Target, a bacterial thermonuclease family protein: MSSTAPSNSENDLYTYKAKITSVYDGDTVTANVDLGFKTWAHGEKIRLYRINTPEVRGVERPQGLISRDWLREKLMDKEVLIRTVRDKKGKYGRYLAEIFLDGVNINEQLVEEGLAEYKEY

Starting antibody Fv, with VH and VL each numbered sequentially: VH: EVKLVESGGGLVKPGGSLKLSCAASGFTFSNYGMSWVRQSPEKRLEWVAEVGFIGDRQYYPDTVTGRFTISRDNAKNILYLEMSSLRSEDTAMYYCTRTSQLKILVKVFDYWGQGTLVTVSA VL: DILLTQSPASLSASVGETVTITCRASENALFAIAWYQQKQGKSPQLLVYNVDELFEGVPSRFSGSGSDTQFSLKINTLQPEDFGTYYCQHYFLRKYTFGGGTKLEIK

A model of the two together, with the target as the first chain:
């Protein structure tokens, strides 16, 4: 089992339902995030926490497109759970998050498939 | 030093079952995917199962799907392969292998055991 | 699924010669080609990964090359311990494919 239900010690207040609306590359997506009380944050940019995928530009483009296309096939238009790190945007305007589809941690699955590598820190 | 030691091979009748084991040492077992690769009498190599490093994801080719089950015990550093509904074409040397991602999109079998022979014959 | 066709199926060569073994992929294999050596009575051993990178401990007389669908393993200055069977391998999205092998006989 790749993860368990969140607890208070794991910042349960930072877990949201979301619908993935676009995939820019293998570690960056856009989602509409359900904040509850009939309130949604539309168009939020999400960076997949703790992993790195090849760039979709430049010399890495062939590999980058492979990781991106896998993630698109996996997540596009799907309802997911997003668990953010500290629930704030970094300096590039993106939330850092883990994405769960049907209980499966997609950040970890990307690494296990050989499509990403862990990012130190 | 990385060491993989298979056991559990033998002679079995068609339709029978067999469970292979692989004892692993010399590396942090839970950091690596593990695979079984078999070699036919004609010397062809075929990947037949992989389990991810956590143990909750398993992958199989169509040739064995539904008949073979790979699993791992990370506490004991043991990899398993349960084989059922065995057929004559499953006769092969079965190798325990460590599956390594050496680069993104580059996965290989970097260490192999000596193999255990499975013979499926009437 | 990608298919790997190795040629030649078998090859005889003398010690000191240079030989080249090929692996043809049915579609673009990018960087995911590896080569294994299997000596008689032994398990396969990884030689080359990522097309042209030598695995640890592999002598520099081995080299890999290629791109797209055409890949080669070159063995310079053959030694007696180099005879055996060589396999190429490809990985893509949870699928591993091996070539049919090339048997190298020294003589």
């Amino acid at each position: 089992m790749s993860s368990t239900a969140p607890s208070n010690s794991e910042n349960d207040l930072y877990t949201y339902k979301a619908k993935i609306t676009s995939v820019y590359d293998g570690d960056t997506v856009t989602a509409n995030v359900d904040l509850g009380f009939k309130t949604w944050a539309h168009g939020e940019k999400i960076r997949l926490y703790r992993i790195n995928t090849p760039e979709v530009r430049g010399v890495e483009r062939p590999q980058g497109l492979i990781s991106r296309d896998w993630l698109r096939e996996k997540l596009m238009d799907k309802e997911v759970l997003i668990r953010t790190v500290r629930d704030k945007k970094g300096k590039y305007g993106r939330y850092l998050a883990e994405i769960f589809l049907d209980g499966v941690n997609i950040n970890e699955q990307l690494v296990e498939e050989g499509l990403a590598e862990y990012k130190e820190y | 030093e990385v060491k993989l030691v298979e056991s559990g091979g033998g002679l079995v009748k068609p339709g029978g079952s067999l469970k292979l084991s692989c004892a692993a040492s010399g590396f942090t077992f839970s950091n690596y995917g593990m695979s079984w690769v078999r070699q036919s009498p004609e010397k062809r190599l075929e990947w037949v199962a992989e389990v991810g490093f956590i143990g909750d994801r398993q992958y199989y080719p169509d040739t064995v799907t539904g008949r073979f089950t790979i699993s791992r015990d990370n506490a004991k550093n043991i990899l398993y392969l349960e084989m059922s509904s065995l057929r004559s074409e499953d006769t092969a040397m079965y190798y325990c292998t460590r599956t390594s991602q050496l680069k993104i999109l580059v996965k290989v079998f970097d260490y192999w055991g000596q193999g255990t022979l499975v013979t499926v014959s009437a | 699924d990608i298919l790997l066709t190795q040629s030649p199926a078998s090859l005889s060569a003398s010690v000191g010669e240079t030989v080249t073994i090929t692996c043809r992929a049915s579609e673009n294999a990018l960087f995911a080609i590896a080569w294994y050596q299997q000596k008689q009575g032994k398990s396969p051993q990884l030689l080359v990964y990522n097309v042209d990178e030598l695995f640890e401990g592999v002598p520099s007389r081995f080299s890999g090359s290629g791109s797209d669908t055409q890949f080669s393993l070159k063995i310079n200055t053959l030694q007696p311990e180099d005879f055996g069977t060589y396999y190429c391998q490809h990985y893509f999205l949870r699928k591993y494919t091996f070539g049919g092998g090339t048997k190298l006989e020294i003589k």

The site includes the target's helical residues around Gln63 and Ile66, an acidic helical stretch bearing Glu108, Glu112 and Glu113, and loop residues Pro54 and Gly114 to Glu117. Initially CDR-H2 faces the acidic stretch, CDR-H3 lies along the loops, and VL reaches Gln63, Ile66, Glu113 and Leu115. All structures and outcomes here are computed predictions, untested by experiment.

Each mutant is compared with the parent sequence, the best design up to that point. Binder residues are marked VH or VL; unmarked residues are the target's.

VH Gly55, in CDR-H2, makes no lasting contact with the target. Is G55F predicted to bring a gain, a loss or no change? A gain, and this mutant becomes the parent sequence. The ring packs against Ser3, Val104, Glu108, Gln109 and Glu112, and the backbones of VH residues 54 and 55 now hydrogen-bond to Glu112. Covering this surface probably outweighs the salt bridge that VH Arg57 loses with Glu112.

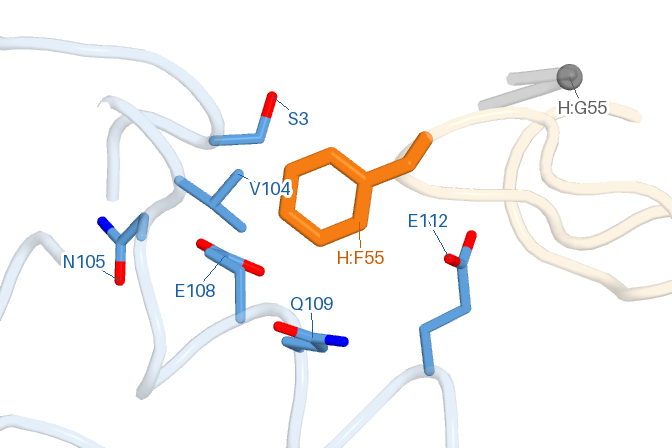
VH G55F near Val104, Glu108, Gln109 and Glu112, with the old binder overlaid on the new pose, the old side chain gray, the new one orange and target residues blue. Here and below, any dashes link polar atoms that lie close in one sampled model; a bond that most other predictions lack is treated as absent in the text.

VH Gly52, in the same loop, only grazes Glu112. Is the G52D mutant a weaker or stronger partner? Weaker, the prediction suggests. The aspartate finds no stable contact, and VH residues 54 and 55 lose their backbone bonds to Glu112. Added bulk or negative charge may disturb the loop's fit around that glutamate.

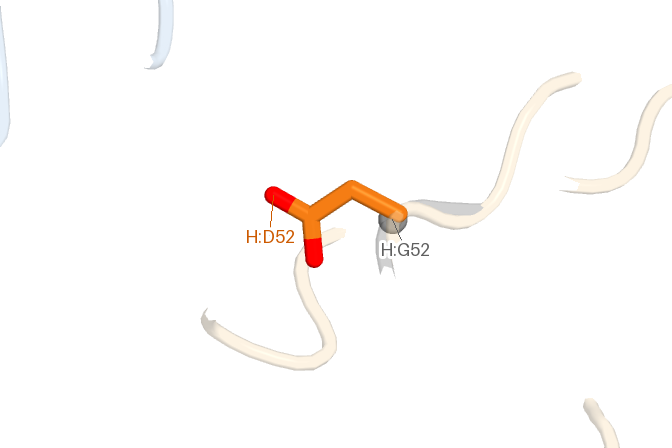
VH G52D, with the old binder overlaid on the new pose and no target residue near enough to draw.

VH Tyr59, in CDR-H2, hydrogen-bonds to Glu113. Does Y59K strengthen predicted binding? No, it stays roughly where it was, and the tyrosine is kept. Despite its complementary charge, the lysine does not settle on the target. The VH Ile54 bond to Glu112 and the VL Arg94 salt bridge to Glu113 also disappear, so the contacts do not explain the even result.

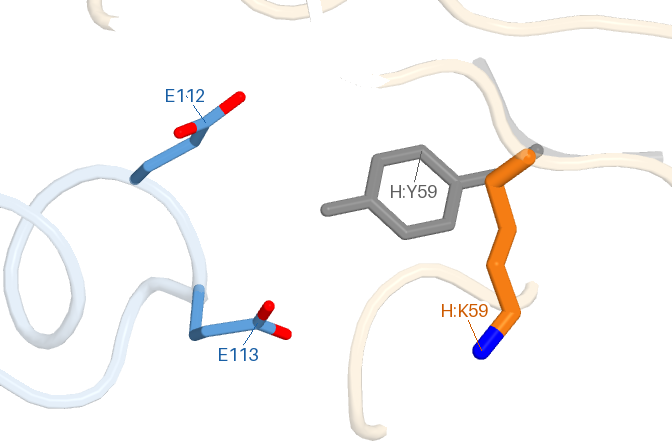
VH Y59K with Glu112 and Glu113.

VL Leu93, in CDR-L3, brushes Ile66 and Leu115. Should L93M be labelled a gain, a loss or neutral for modelled binding? Neutral, so the leucine stays. Methionine packs against Leu115, but exchanging hydrophobic side chains of similar size seems to matter little here.

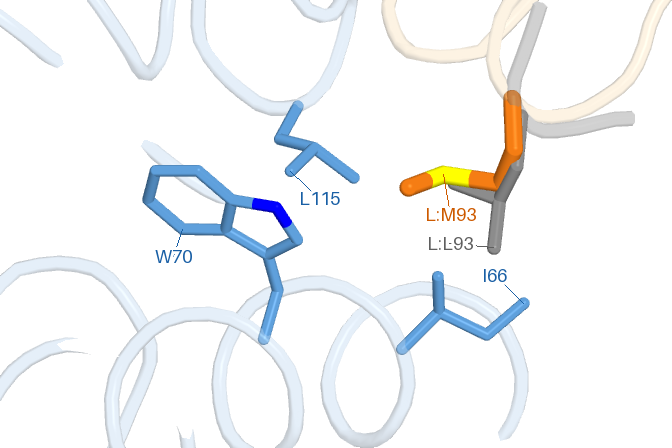
VL L93M with Ile66, Trp70 and Leu115.

In CDR-H2, VH Phe53 and VH Ile54 bond to Glu112 through their backbones, the isoleucine also packs against Glu108, Val111 and Glu112, and VH Asp56 skims Glu112. Does VH F53L+I54R+D56Y weaken predicted binding? Yes, it does. The new arginine pairs with Glu108 and VH Arg57 regains Glu112, but the leucine and tyrosine hold nothing. VH Phe55 shifts from Val104 and Gln109 toward Met1, and the loop's backbone bonds to Glu112 vanish. Salt bridges seem a poor substitute for that fit, though no single replacement can be blamed.

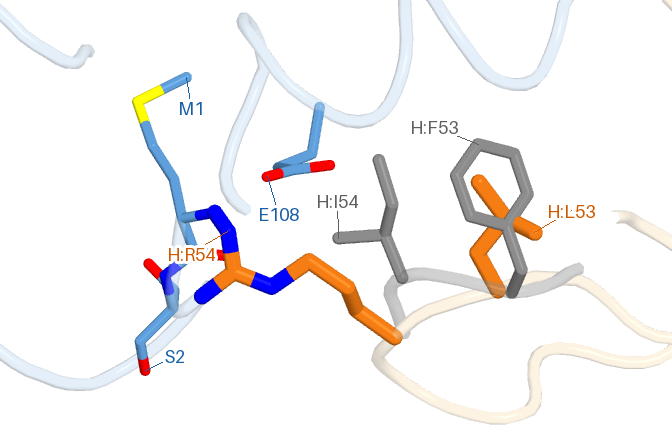
VH I54R and F53L near Met1, Ser2 and Glu108, with the old binder overlaid on the new pose.

VH Ile54 and VH Phe55 cover the surface around Glu108 and Glu112, while VH Ile104, in CDR-H3, rests on Thr53, Pro54, Leu115, Ala116 and Glu117. True or false: VH I54L+F55W+I104K changes predicted binding very little? False; it deteriorates sharply. The complex cannot be modelled reliably, so no new contacts can be read. A larger ring at 55 or a charge at 104 might disrupt packing, but the effects cannot be separated.

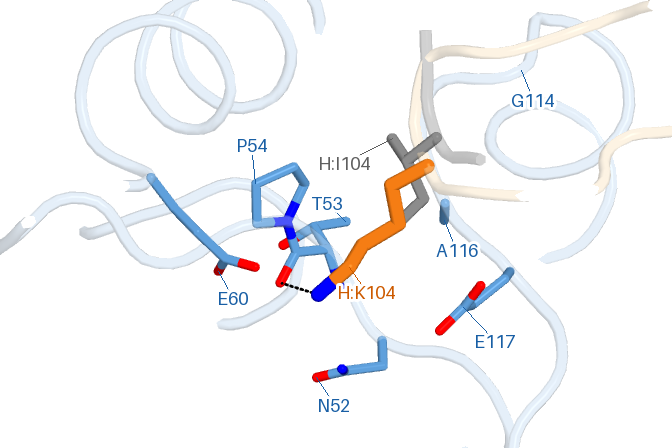
VH I104K with Thr53, Pro54, Ala116 and Glu117.

VH Phe55 lies across Ser3, Val104, Glu108, Gln109 and Glu112. Does F55R give a computed gain, loss or no change? A loss. Arginine forms a salt bridge with Glu108 but gives up the ring's packing, and VH residues 54 and 55 no longer bond to Glu112. Acidic as this patch is, it appears to reward close packing more than an opposite charge.

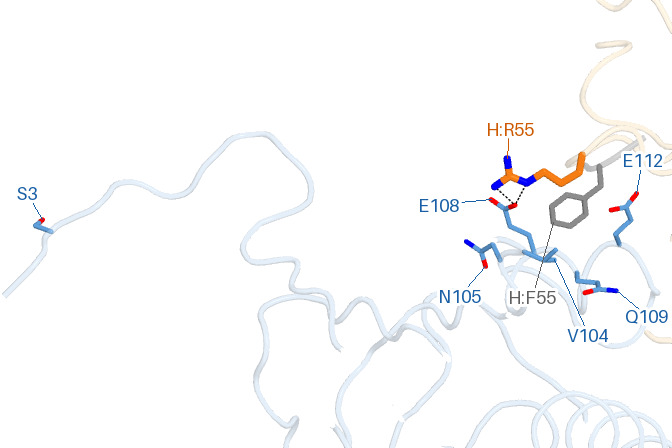
VH F55R with Val104, Glu108, Gln109 and Glu112.

VL Arg94, in CDR-L3, packs and forms a salt bridge with Glu113, and hydrogen-bonds to the Glu112 backbone. Is the R94K mutant predicted to be a weaker or stronger partner? Apparently neither, and the arginine is retained. Lysine drops the backbone bond but keeps both interactions with Glu113, while VH Arg57 picks up Gln109 and Glu113. Either long, positive side chain seems to serve.

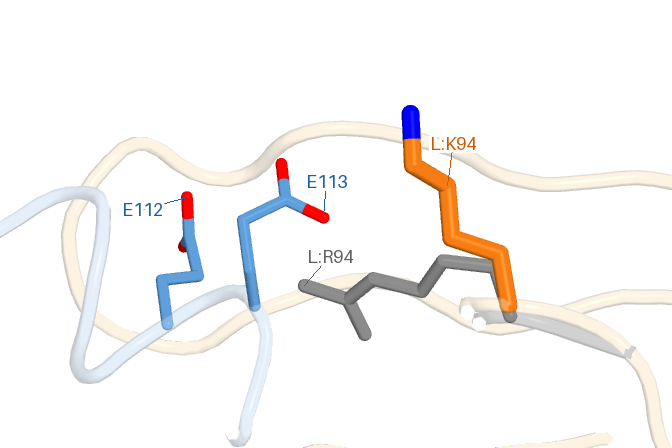
VL R94K with Glu112 and Glu113.

VH Leu105, in CDR-H3, packs against Gln63 and Ile66 and shares a backbone-to-backbone hydrogen bond with Gly114. Does L105F strengthen the binder's modelled hold? No, it gets weaker. Phenylalanine keeps those contacts and adds Pro54 and Leu115, so lost contacts are not the explanation. The ring may be too bulky to sit comfortably between helix and loop.

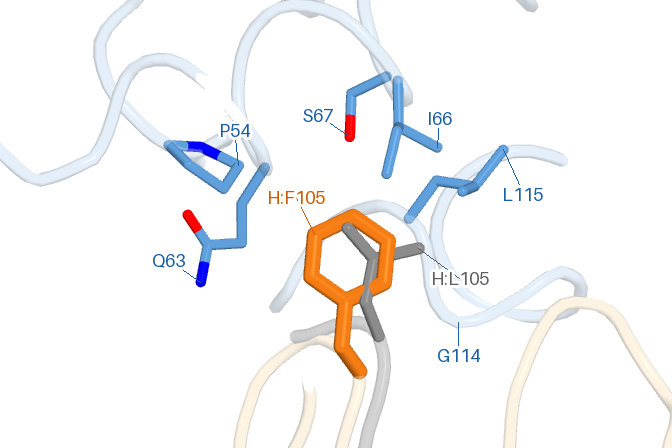
VH L105F with Pro54, Gln63, Ile66, Gly114 and Leu115.

VH Phe55 spans Val104 and the acidic stretch, VH Arg57 sits near the like-charged Lys74, and VL Leu93 lightly meets Ile66 and Leu115. Is VH F55D+R57K with VL L93Y a predicted gain, a loss or neutral? A large loss, with no trustworthy pose to inspect. Trading the ring for a negative charge beside Glu108 and Glu112 is a plausible cause, but the other replacements may contribute.

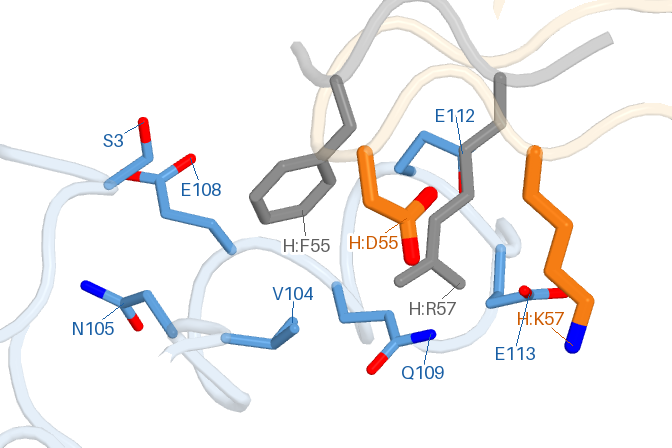
VH F55D and R57K with Glu108, Gln109, Glu112 and Glu113.

VH Ile104 nestles against Thr53, Pro54, Leu115, Ala116 and Glu117. Does I104Y weaken computed binding? Yes. Tyrosine reaches Asn52 and gains a hydrogen bond from its backbone to Glu117, but lets go of Leu115. A compact aliphatic side chain probably fits this spot better than a long, polar-tipped ring.

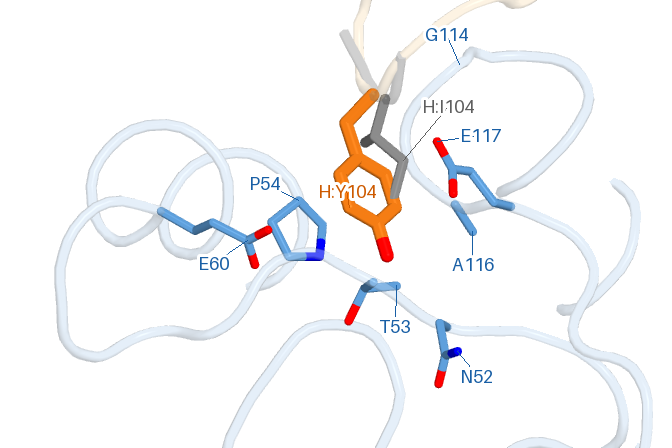
VH I104Y with Asn52, Pro54, Ala116 and Glu117.

VH Arg57, in CDR-H2, still places its positive charge near Lys74. True or false: R57T leaves predicted binding almost unchanged? False; it improves, and the replacement joins Phe55 in the VH of the parent sequence. Threonine hydrogen-bonds to Glu112. The short, neutral side chain likely helps both by supplying that bond and by relieving repulsion from Lys74.

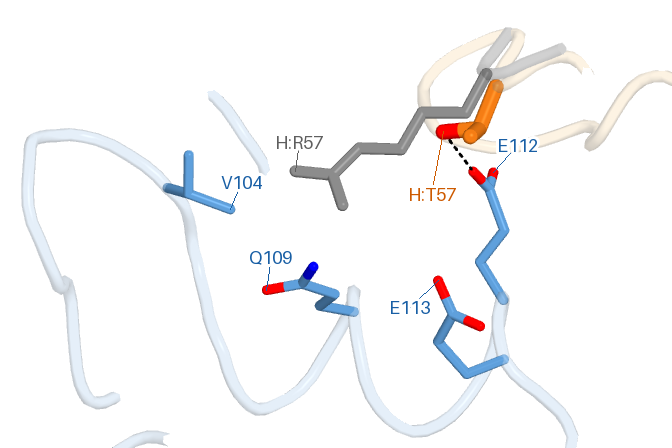
VH R57T with Gln109, Glu112 and Glu113.

VH Ile54 packs against Glu108, Val111 and Glu112, VL Leu93 grazes Ile66 and Leu115, and VL Arg94 pairs with Glu113. Gain, loss or no change in predicted binding from VH I54L with VL L93R+R94G? Loss. The new leucine reproduces the isoleucine's contacts and VL Arg93 pairs with Glu73, but the glycine leaves the target. Suspicion falls on the VL pair, perhaps through a looser CDR-L3 or the missing bridge to Glu113, although Y59K shed that bridge without evident cost.

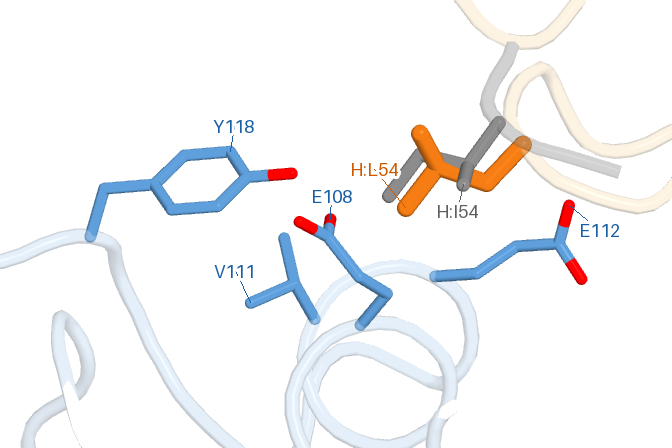
VH I54L with Glu108, Val111, Glu112 and Tyr118.

VH Leu105 still lies against Gln63 and Ile66, its backbone bonded to Gly114. Is the L105I mutant expected to be a weaker or stronger partner? Apparently neither, so the leucine remains. Isoleucine preserves these contacts and adds Leu115. Elsewhere VH Asp56 bonds to Glu112, VH Gln101 bonds to Gly114 and VL Phe31 reaches Pro62, with no clear benefit. The position seems to tolerate a new shape of the same size.

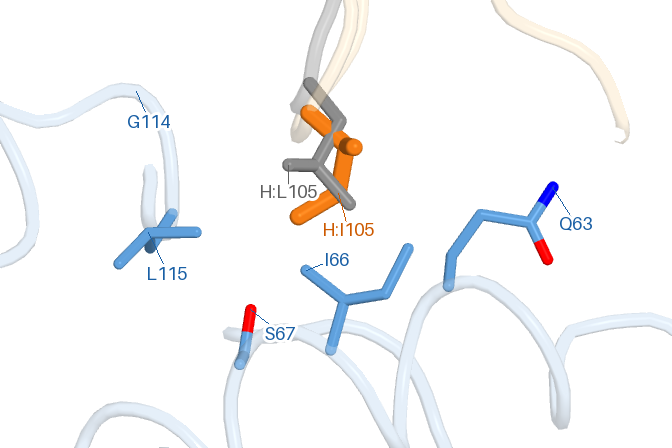
VH L105I with Gln63, Ile66, Gly114 and Leu115.

VH Asp56 makes only slight contact with Glu112. In CDR-H3, VH Gln101 packs on Gly114 and bonds to the Ala116 backbone, while VH Leu105 meets Gln63, Ile66 and Gly114. Does VH D56N+Q101I+L105T strengthen predicted binding? Yes, and all three replacements are carried forward. The asparagine's backbone bonds to Glu112, the isoleucine keeps Gly114 without the Ala116 bond, and the threonine retains the leucine's contacts and adds Leu115. VH Phe53, VH Lys107 and VL Phe31 gain packing on Glu112, Glu113 and Pro62 respectively, while VH Ile104 loses Thr53. Removing a negative charge near Glu112 may help, but the credit belongs to the set.

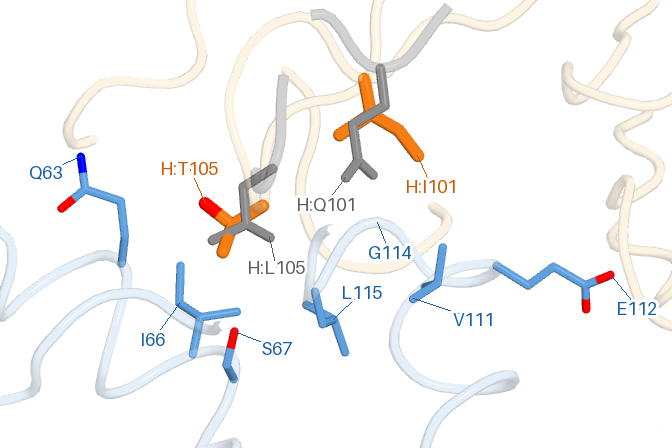
VH L105T and Q101I with Gln63, Ile66, Gly114 and Leu115.

The best design overall carries VH G55F+D56N+R57T+Q101I+L105T. It is predicted to bind far better than the starting antibody, and its interface is modelled with confidence.

Final sequence: VH: EVKLVESGGGLVKPGGSLKLSCAASGFTFSNYGMSWVRQSPEKRLEWVAEVGFIFNTQYYPDTVTGRFTISRDNAKNILYLEMSSLRSEDTAMYYCTRTSILKITVKVFDYWGQGTLVTVSA VL: DILLTQSPASLSASVGETVTITCRASENALFAIAWYQQKQGKSPQLLVYNVDELFEGVPSRFSGSGSDTQFSLKINTLQPEDFGTYYCQHYFLRKYTFGGGTKLEIK

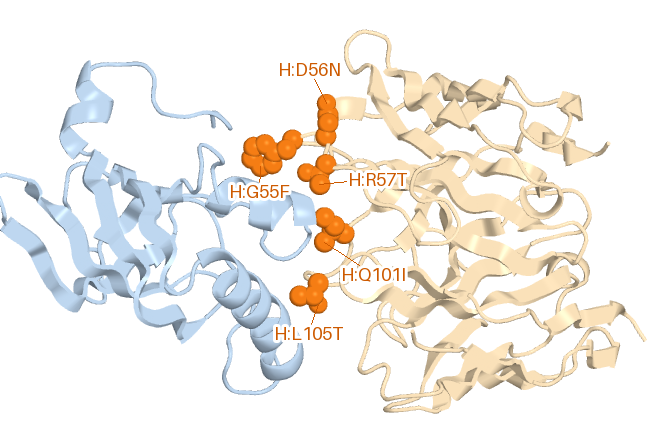
The whole final complex, with the target pale blue, the binder pale orange and side chains that differ from the start as orange spheres.

The predictions favor a CDR-H2 that wraps around Glu112, offering backbone hydrogen bonds from VH 53 to 56 and a short hydroxyl side chain at VH 57. They favor phenylalanine at VH 55, over Val104, Glu108 and Gln109, with an aliphatic neighbour at VH 54 against Val111 and glycine kept at VH 52. In CDR-H3, the preferred choices are isoleucine at VH 104, against Pro54 and Leu115 to Glu117, and a modest side chain at VH 105 that meets Gln63 and Ile66 while its backbone bonds to Gly114. VL supplies hydrophobic packing around Ile66, and conservative replacements at VL 93 and 94 make little difference.

The predictions argue against aromatic rings at VH 104 and 105, aspartate at VH 52, and giving up CDR-H2 packing for salt bridges. On this acidic site, a close fit with neutral hydrogen-bond donors is favored over added positive charge.